The target is bacterial phosphoenolpyruvate synthase, possibly a single domain of the enzyme.

Target sequence: MVQSEVSGICFTVHPVTKDYDQMIIEAGFGLGEAIVSGQITPDTYVIHKKKLTLLEVNVSEQSLAIVRGAKGTVHKKLNTKVGSKQKLNGKQIMELANLCLKIESHYRHPQDIEWTFSRKKFYITQSRPITTL

The starting design is a helical minibinder of 64 residues: RSRAQAYFFRQLRRVRKPFERFARREGIDADEVFREGVLSERNQRAFVRFLRRHYPAHARRLIW

The two are predicted to dock like this:
Amino acid sequence: MVQSEVSGICFTVHPVTKDYDQMIIEAGFGLGEAIVSGQITPDTYVIHKKKLTLLEVNVSEQSLAIVRGAKGTVHKKLNTKVGSKQKLNGKQIMELANLCLKIESHYRHPQDIEWTFSRKKFYITQSRPITTL
Amino acid sequence: RSRAQAYFFRQLRRVRKPFERFARREGIDADEVFREGVLSERNQRAFVRFLRRHYPAHARRLIW
């Protein structure tokens, strides 16, 4: 399993308003299971899909991260300075947004995408259709 | 099961007081909604409309 520096989810349609022109990215330090399990509140980034511009950045403080240890996953405590930082910078956000748009285009259906970032590269770990539209 | 539902409930917690007011109007048990993590899609959409109408500052912070 690749050590994840930042992990998260991307919805290629706004999952609440069903706005097809918006993309939502959620990001947290460490493994994405912390977001899925509800143990942390991730950053939220809102992207306009056609303009490919960043509409909103909501940064959340993260006091722990789940990371790979010698015998599986462990909880790592984060100090306030680290945990309060934006998890992806603007260039990284837009790189991920472009990748997720290509995935949506490939499947020709809005996607719910799980991703991780490690050693300067994004990895897509799962993609599945959003069926609640 | 649904990551989109999890996202909705994370946002819902940030607007708990407005949601409690909406729930009273609609006859919904707000405490049960937060406890069970269940709200119909129709009521989710209704709450988004309610939020935009009555709490525009909250809506702008959570819904673009």
């Amino acid at each position: 399993m690749v050590q994840s520096e930042v992990s998260g989810i991307c919805f290629t349609v706004h999952p609440v308003t069903k706005d097809y022109d918006q993309m939502i990215i959620e990001a947290g330090f460490g493994l994405g299971e912390a977001i899925v399990s509800g143990q942390i509140t991730p950053d939220t980034y809102v992207i306009h899909k056609k303009k490919l511009t960043l509409l909103e950045v909501n940064v959340s403080e993260q006091s722990l991260a789940i990371v790979r240890g010698a015998k599986g996953t462990v909880h790592k405590k984060l100090n306030t300075k680290v945990g309060s930082k934006q998890k992806l910078n603007g260039k990284q956000i837009m790189e991920l947004a472009n990748l997720c748009l290509k995935i949506e285009s490939h499947y020709r259906h809005p996607q719910d995408i799980e991703w991780t970032f490690s050693r300067k590269k994004f990895y897509i770990t799962q993609s599945r259709p959003i069926t609640t539209l | 099961r649904s990551r989109a539902q999890a996202y909705f409930f994370r946002q819902l917690r940030r607007v708990r007081k407005p949601f409690e007011r909406f729930a009273r109007r609609e006859g919904i048990d707000a405490d049960e909604v937060f406890r069970e993590g269940v709200l119909s899609e129709r009521n989710q959409r209704a709450f988004v409309r309610f939020l935009r109408r009555h709490y525009p500052a909250h809506a702008r912070r959570l819904i673009w």

The site consists mostly of strands and loops. Target residues F11, P15, V16 and I24 form a nonpolar patch, with acidic E26, D112 and E114 and basic R128 nearby. The binder meets this surface with its first helix.

All structures and binding effects described here are predicted by computation, not measured. Each round makes replacements in the current lead, the best design up to that point.

## Round 1

Q: What does R1→E do at the binder's N-terminus?

A: Predicted affinity is about the same, so the starting design remains the current lead. R1 only grazes target R128, and E1 only grazes target T132. Binder Q11 gains a hydrogen bond to target T44, but position 1 seems too peripheral for its charge to matter.

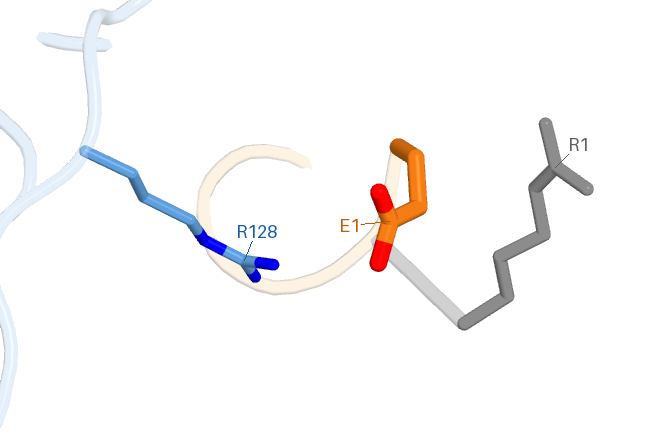
R1→E near target R128, with the old binder laid onto the new pose, the old side chain gray, the new one orange and the target residue blue. These views use one predicted model apiece and draw its polar contacts as dashes; the description keeps to bonds found in a majority of the models.

## Round 2

Q: How does A4→W, in the first helix, fare?

A: The variant is predicted to bind worse and is dropped. A4 lightly touches target F11 and P15, whereas the tryptophan variant cannot be placed reliably. The rigid double ring may be too bulky here.

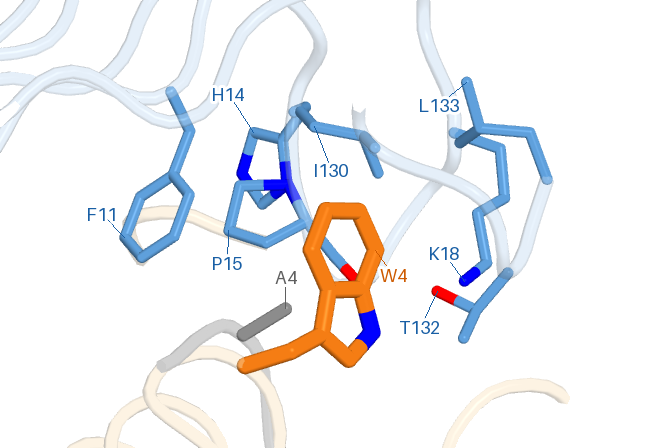
A4→W among target residues including F11, P15 and I130.

## Round 3

Q: What follows from A4→E, Y7→F and F50→Y together?

A: Predicted affinity is higher, and all three enter the current lead. E4 lies against target F11, P15 and I130, making fuller contact than alanine despite the like charge of target D112 nearby. F7 keeps tyrosine's contacts with target F11, P15, V16, I24 and E26, though not T44, and shedding the hydroxyl may suit this largely nonpolar patch. Position 50 has no steady contact either way. No single replacement can be credited.

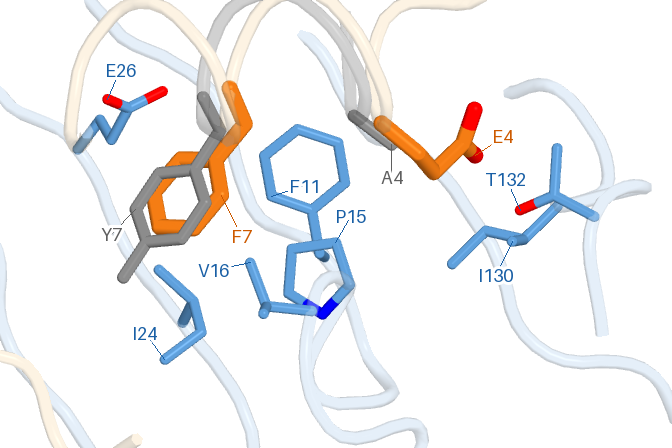
Y7→F and A4→E with target residues including F11, P15, V16 and I130.

## Round 4

Q: What is the effect of V38→R in a binder loop?

A: Predicted affinity is lower, so valine stays. V38 has no lasting contact with the target, and the variant's pose is uncertain, so the contacts do not explain the loss.

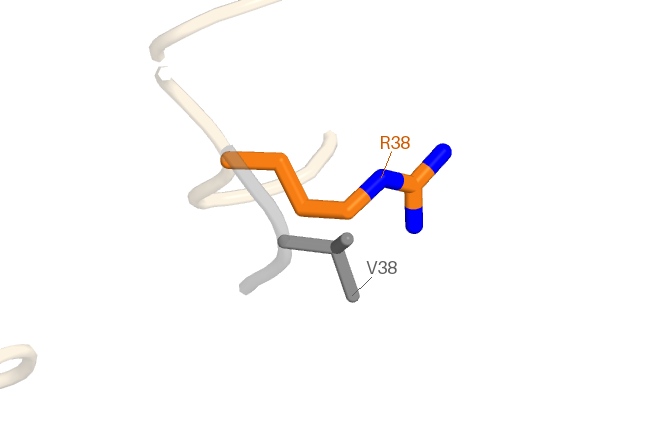
V38→R, with no target residue close enough to draw.

## Round 5

Q: How does the combination R3→T, R10→M and L62→Y perform?

A: It is predicted to bind far worse, has no dependable pose and is discarded. In the current lead, R3 forms salt bridges with target D112 and E114, R10 pairs with target E26, and L62 brushes target H14. Losing charge pairing may contribute, but the three effects cannot be separated.

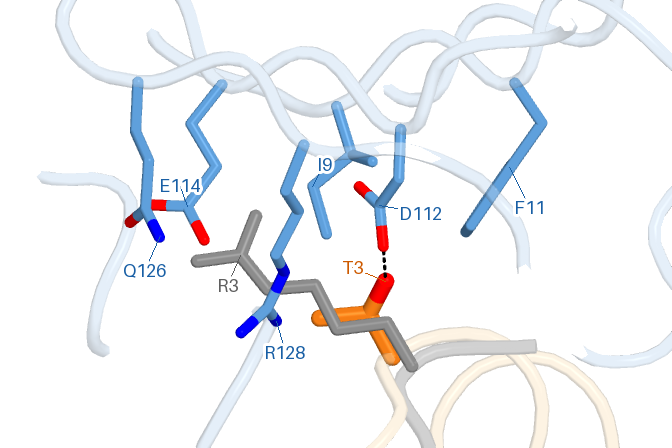
R3→T near target residues including D112, E114 and R128.

## Round 6

Q: What about R3→H, F8→Q and R61→L?

A: This design is predicted to bind worse and is not kept. H3 trades arginine's salt bridges with target D112 and E114 for hydrogen bonds. Q8 still meets target V16, but puts a polar group where a nonpolar ring sat. L61 lacks the backbone hydrogen bond from R61 to target N58. Any of these could be responsible.

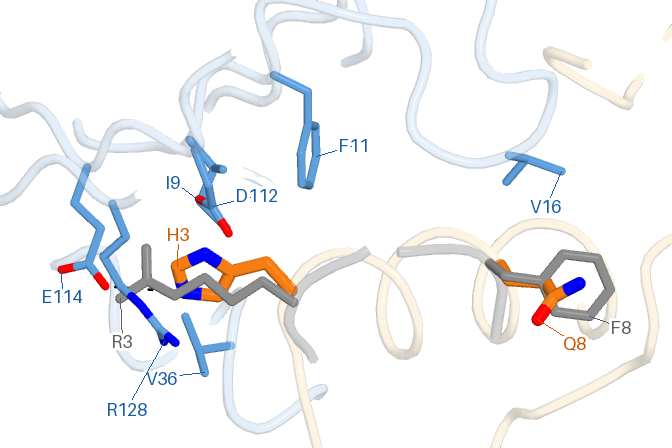
R3→H and F8→Q with target residues including V16, D112 and E114.

## Round 7

Q: What does F7→K do in the first helix?

A: Predicted affinity is far lower, and F7 stays. Its ring rests against target F11, P15, V16, I24 and E26, while the lysine variant has no reliable placement. Burying a charge here probably costs more than pairing with E26 could return.

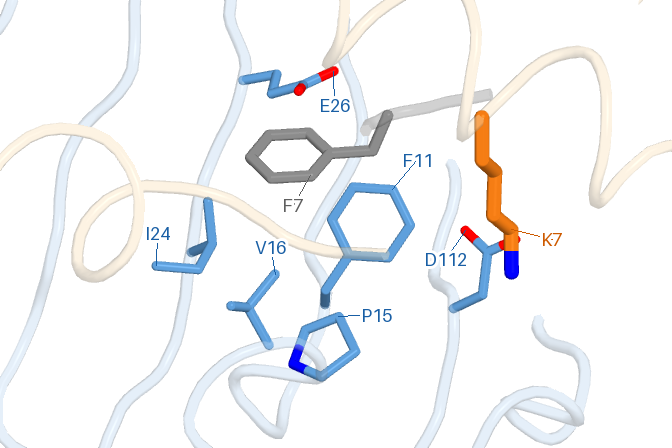
F7→K with target residues including F11, V16, I24 and E26.

## Round 8

Q: How does R3→K compare with the current lead?

A: The lysine variant is predicted to bind worse and is set aside, its pose uncertain. Keeping the positive charge is evidently not enough. Lysine may bridge target D112 and E114 less well than arginine's forked tip while still being repelled by target R128.

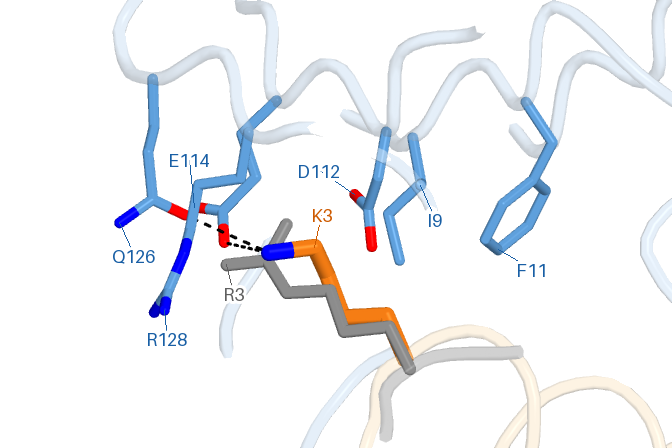
R3→K beside target residues including D112, E114 and R128.

## Round 9

Q: What comes of R3→A, E4→I and W64→I?

A: Predicted affinity is essentially unchanged, and the current lead stands. A3 gives up the salt bridges but contacts target I9 and F11. I4 keeps glutamate's packing without bringing a negative charge near target D112. I64 loses tryptophan's contact with target V16 and just reaches target E56. Gains and losses may cancel.

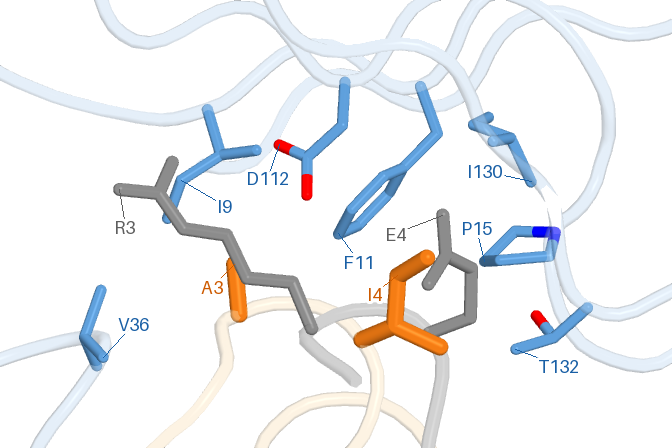
R3→A and E4→I with target residues including I9, F11, P15 and I130.

## Round 10

Q: What happens with S2→H, just before the first helix?

A: The design is predicted to bind worse, so serine remains. Neither residue holds a steady contact with the target. Binder F7 loses target F11 and binder R14 loses its packing against target N58, although new contacts form elsewhere, so the effect may be indirect.

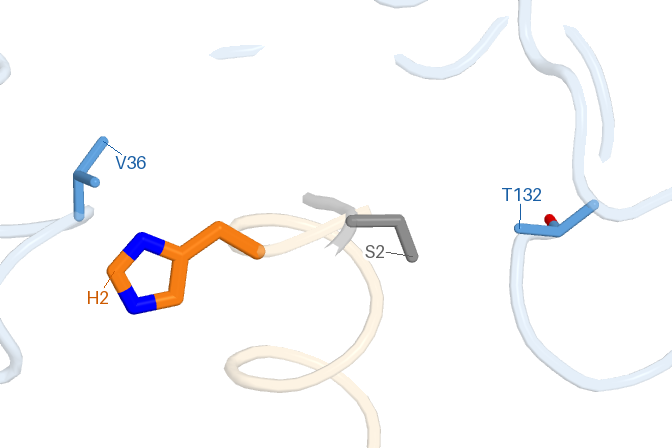
S2→H with target V36 and T132.

## Round 11

Q: What is the result of R3→N?

A: Predicted affinity is far higher, and this becomes the current lead. N3 keeps the contact with target F11 and makes hydrogen bonds to target D112 and E114 in place of the salt bridges. The short, neutral side chain probably relieves repulsion from target R128. It may also let the helix settle differently: binder E4 loses target P15 but gains a hydrogen bond to the backbone of target T131, and binder E4 and Q5 both reach target T132.

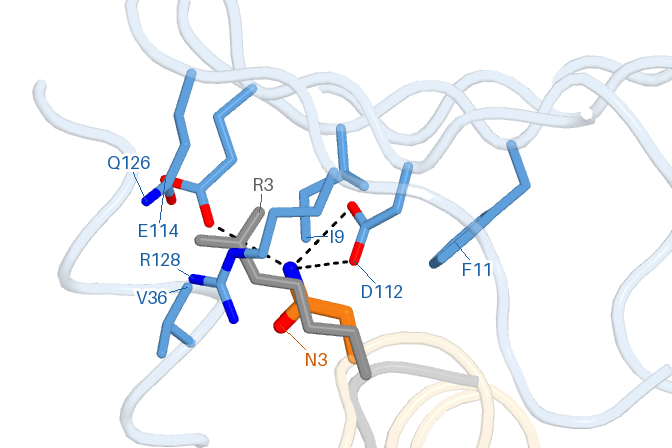
R3→N with target residues including F11, D112, E114 and R128.

## Round 12

Q: How does R14→N, further along that helix, fare?

A: It is predicted to bind far worse, and arginine stays. R14 donates hydrogen bonds to target S60 and to the backbone of target P42 and N58, whereas N14 scarcely reaches N58. Binder R13 and R61 also lose hydrogen bonds, to target I40 and N58 respectively. Asparagine appears too short to sustain this network.

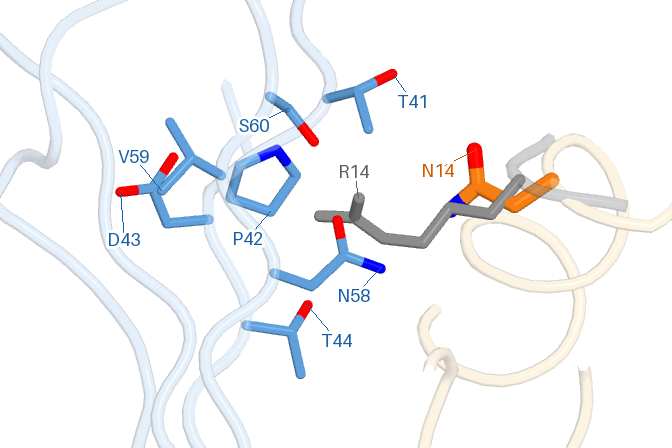
R14→N with target residues including P42, N58 and S60.

## Round 13

Q: What does I63→G do in the binder's C-terminal tail?

A: The variant is predicted to bind better and becomes the current lead. I63 sits against target V46 and E56 and makes a backbone hydrogen bond to target H14, while G63 makes only glancing contacts. Its neighbors gain, however: L62 takes over the bond to H14, R61 bonds to the backbone of target V57, and W64 meets target T17. Glycine's flexibility plausibly lets the tail fit more closely.

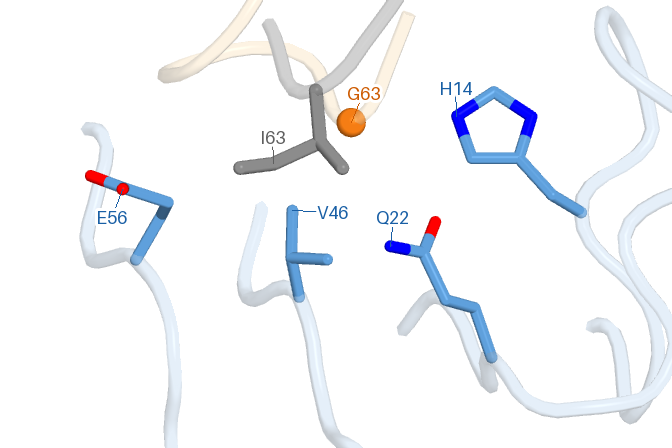
I63→G with target H14, Q22, V46 and E56.

## Round 14

Q: What follows from Q11→Y in the first helix?

A: Predicted affinity is lower, so glutamine is retained. Q11 lies against target T44 and hydrogen-bonds to it, but Y11 only skims it. The pose shifts, and despite some new contacts, binder E4 loses target I130 and T131 and binder F7 loses T44. The ring probably fits poorly where the slimmer amide sits.

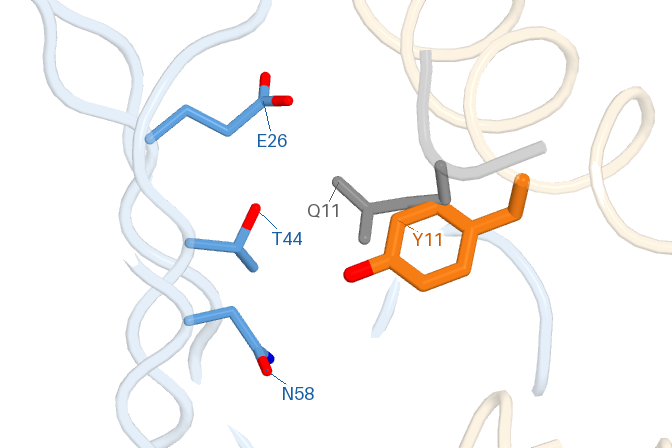
Q11→Y with target E26, T44 and N58.

## Round 15

Q: What is the effect of F7→D?

A: This variant is predicted to bind far worse, cannot be placed with confidence and is dropped. Aspartate removes the ring from the nonpolar patch and would put a negative charge near target E26. Together with round 7, this suggests that the patch tolerates neither charge.

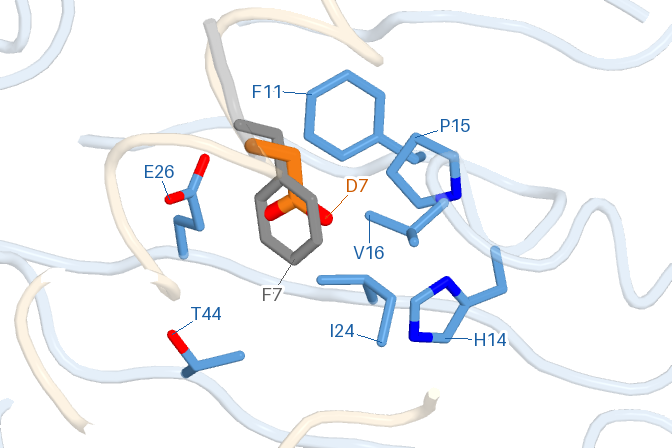
F7→D laid onto the earlier design's pose, with target residues including F11, I24 and E26.

## Round 16

Q: How does N3→A compare?

A: Predicted affinity is about level, and the current lead keeps N3. Alanine loses the hydrogen bonds to target D112 and E114 and only brushes target F11 and D112. Those bonds thus seem dispensable, and the gain in round 11 may come mostly from removing arginine. In round 9, the accompanying replacements may have masked a similar benefit.

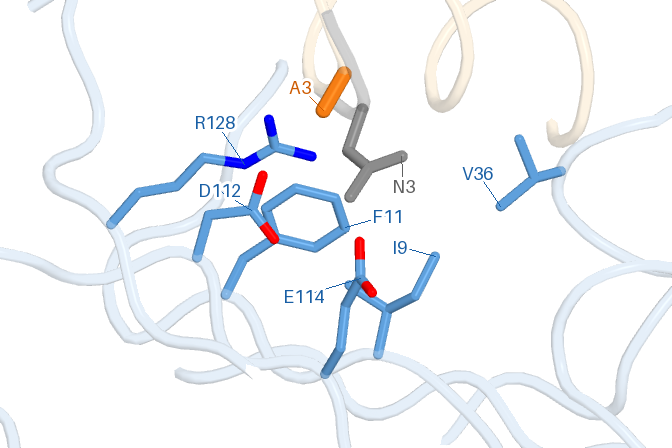
N3→A with target residues including F11, D112 and E114.

## Round 17

Q: What do F7→K, L62→K and G63→Y do together?

A: Predicted affinity is far lower, with no trustworthy pose, and none is kept. F7→K alone causes a large predicted loss in round 7 and could suffice here. The other replacements might disturb the tail's backbone bond to target H14, but their share is unknown.

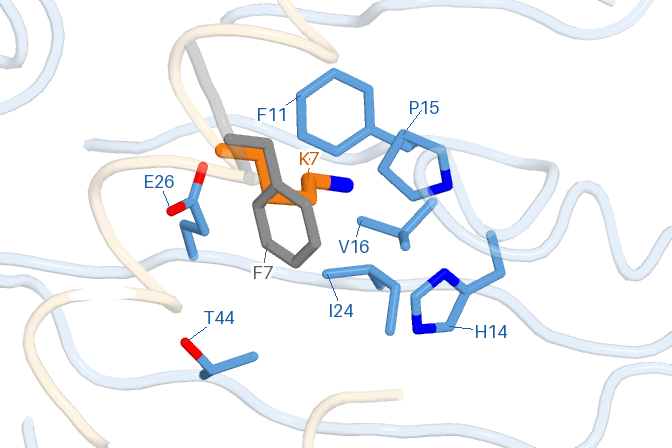
F7→K laid onto the earlier design's pose, with target residues including F11, P15 and V16.

## What this target wants

The best design comes from round 13, carries R3→N, A4→E, Y7→F, F50→Y and I63→G, and is predicted to bind far better than the start, with a confidently modelled interface.

Final sequence: RSNEQAFFFRQLRRVRKPFERFARREGIDADEVFREGVLSERNQRAFVRYLRRHYPAHARRLGW

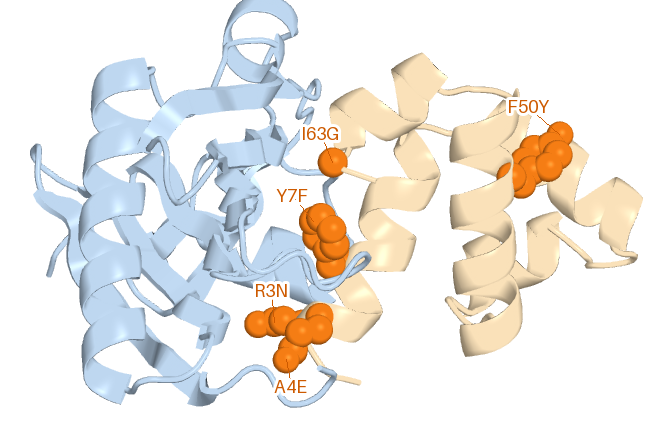
The final complex, with the target pale blue, the binder pale orange and side chains that differ from the start as orange spheres.

The predictions favor an interface carried by the binder's first helix, with an aromatic ring at position 7 on the target's nonpolar patch and a long hydrogen-bond donor, arginine, at position 14. Position 3, near target R128, does best with a small, neutral residue such as asparagine or alanine, and glutamine at 11 suits target T44. Binder E4 and F8 add packing, R10 pairs with target E26, and R13 bonds to a target loop, though their individual contributions are not isolated. In the tail, glycine at 63 is favored, apparently because it helps its neighbors engage.

The predictions argue against a charge at binder position 7, a long positive side chain at 3, a short one at 14, and bulky rings at 4 or 11.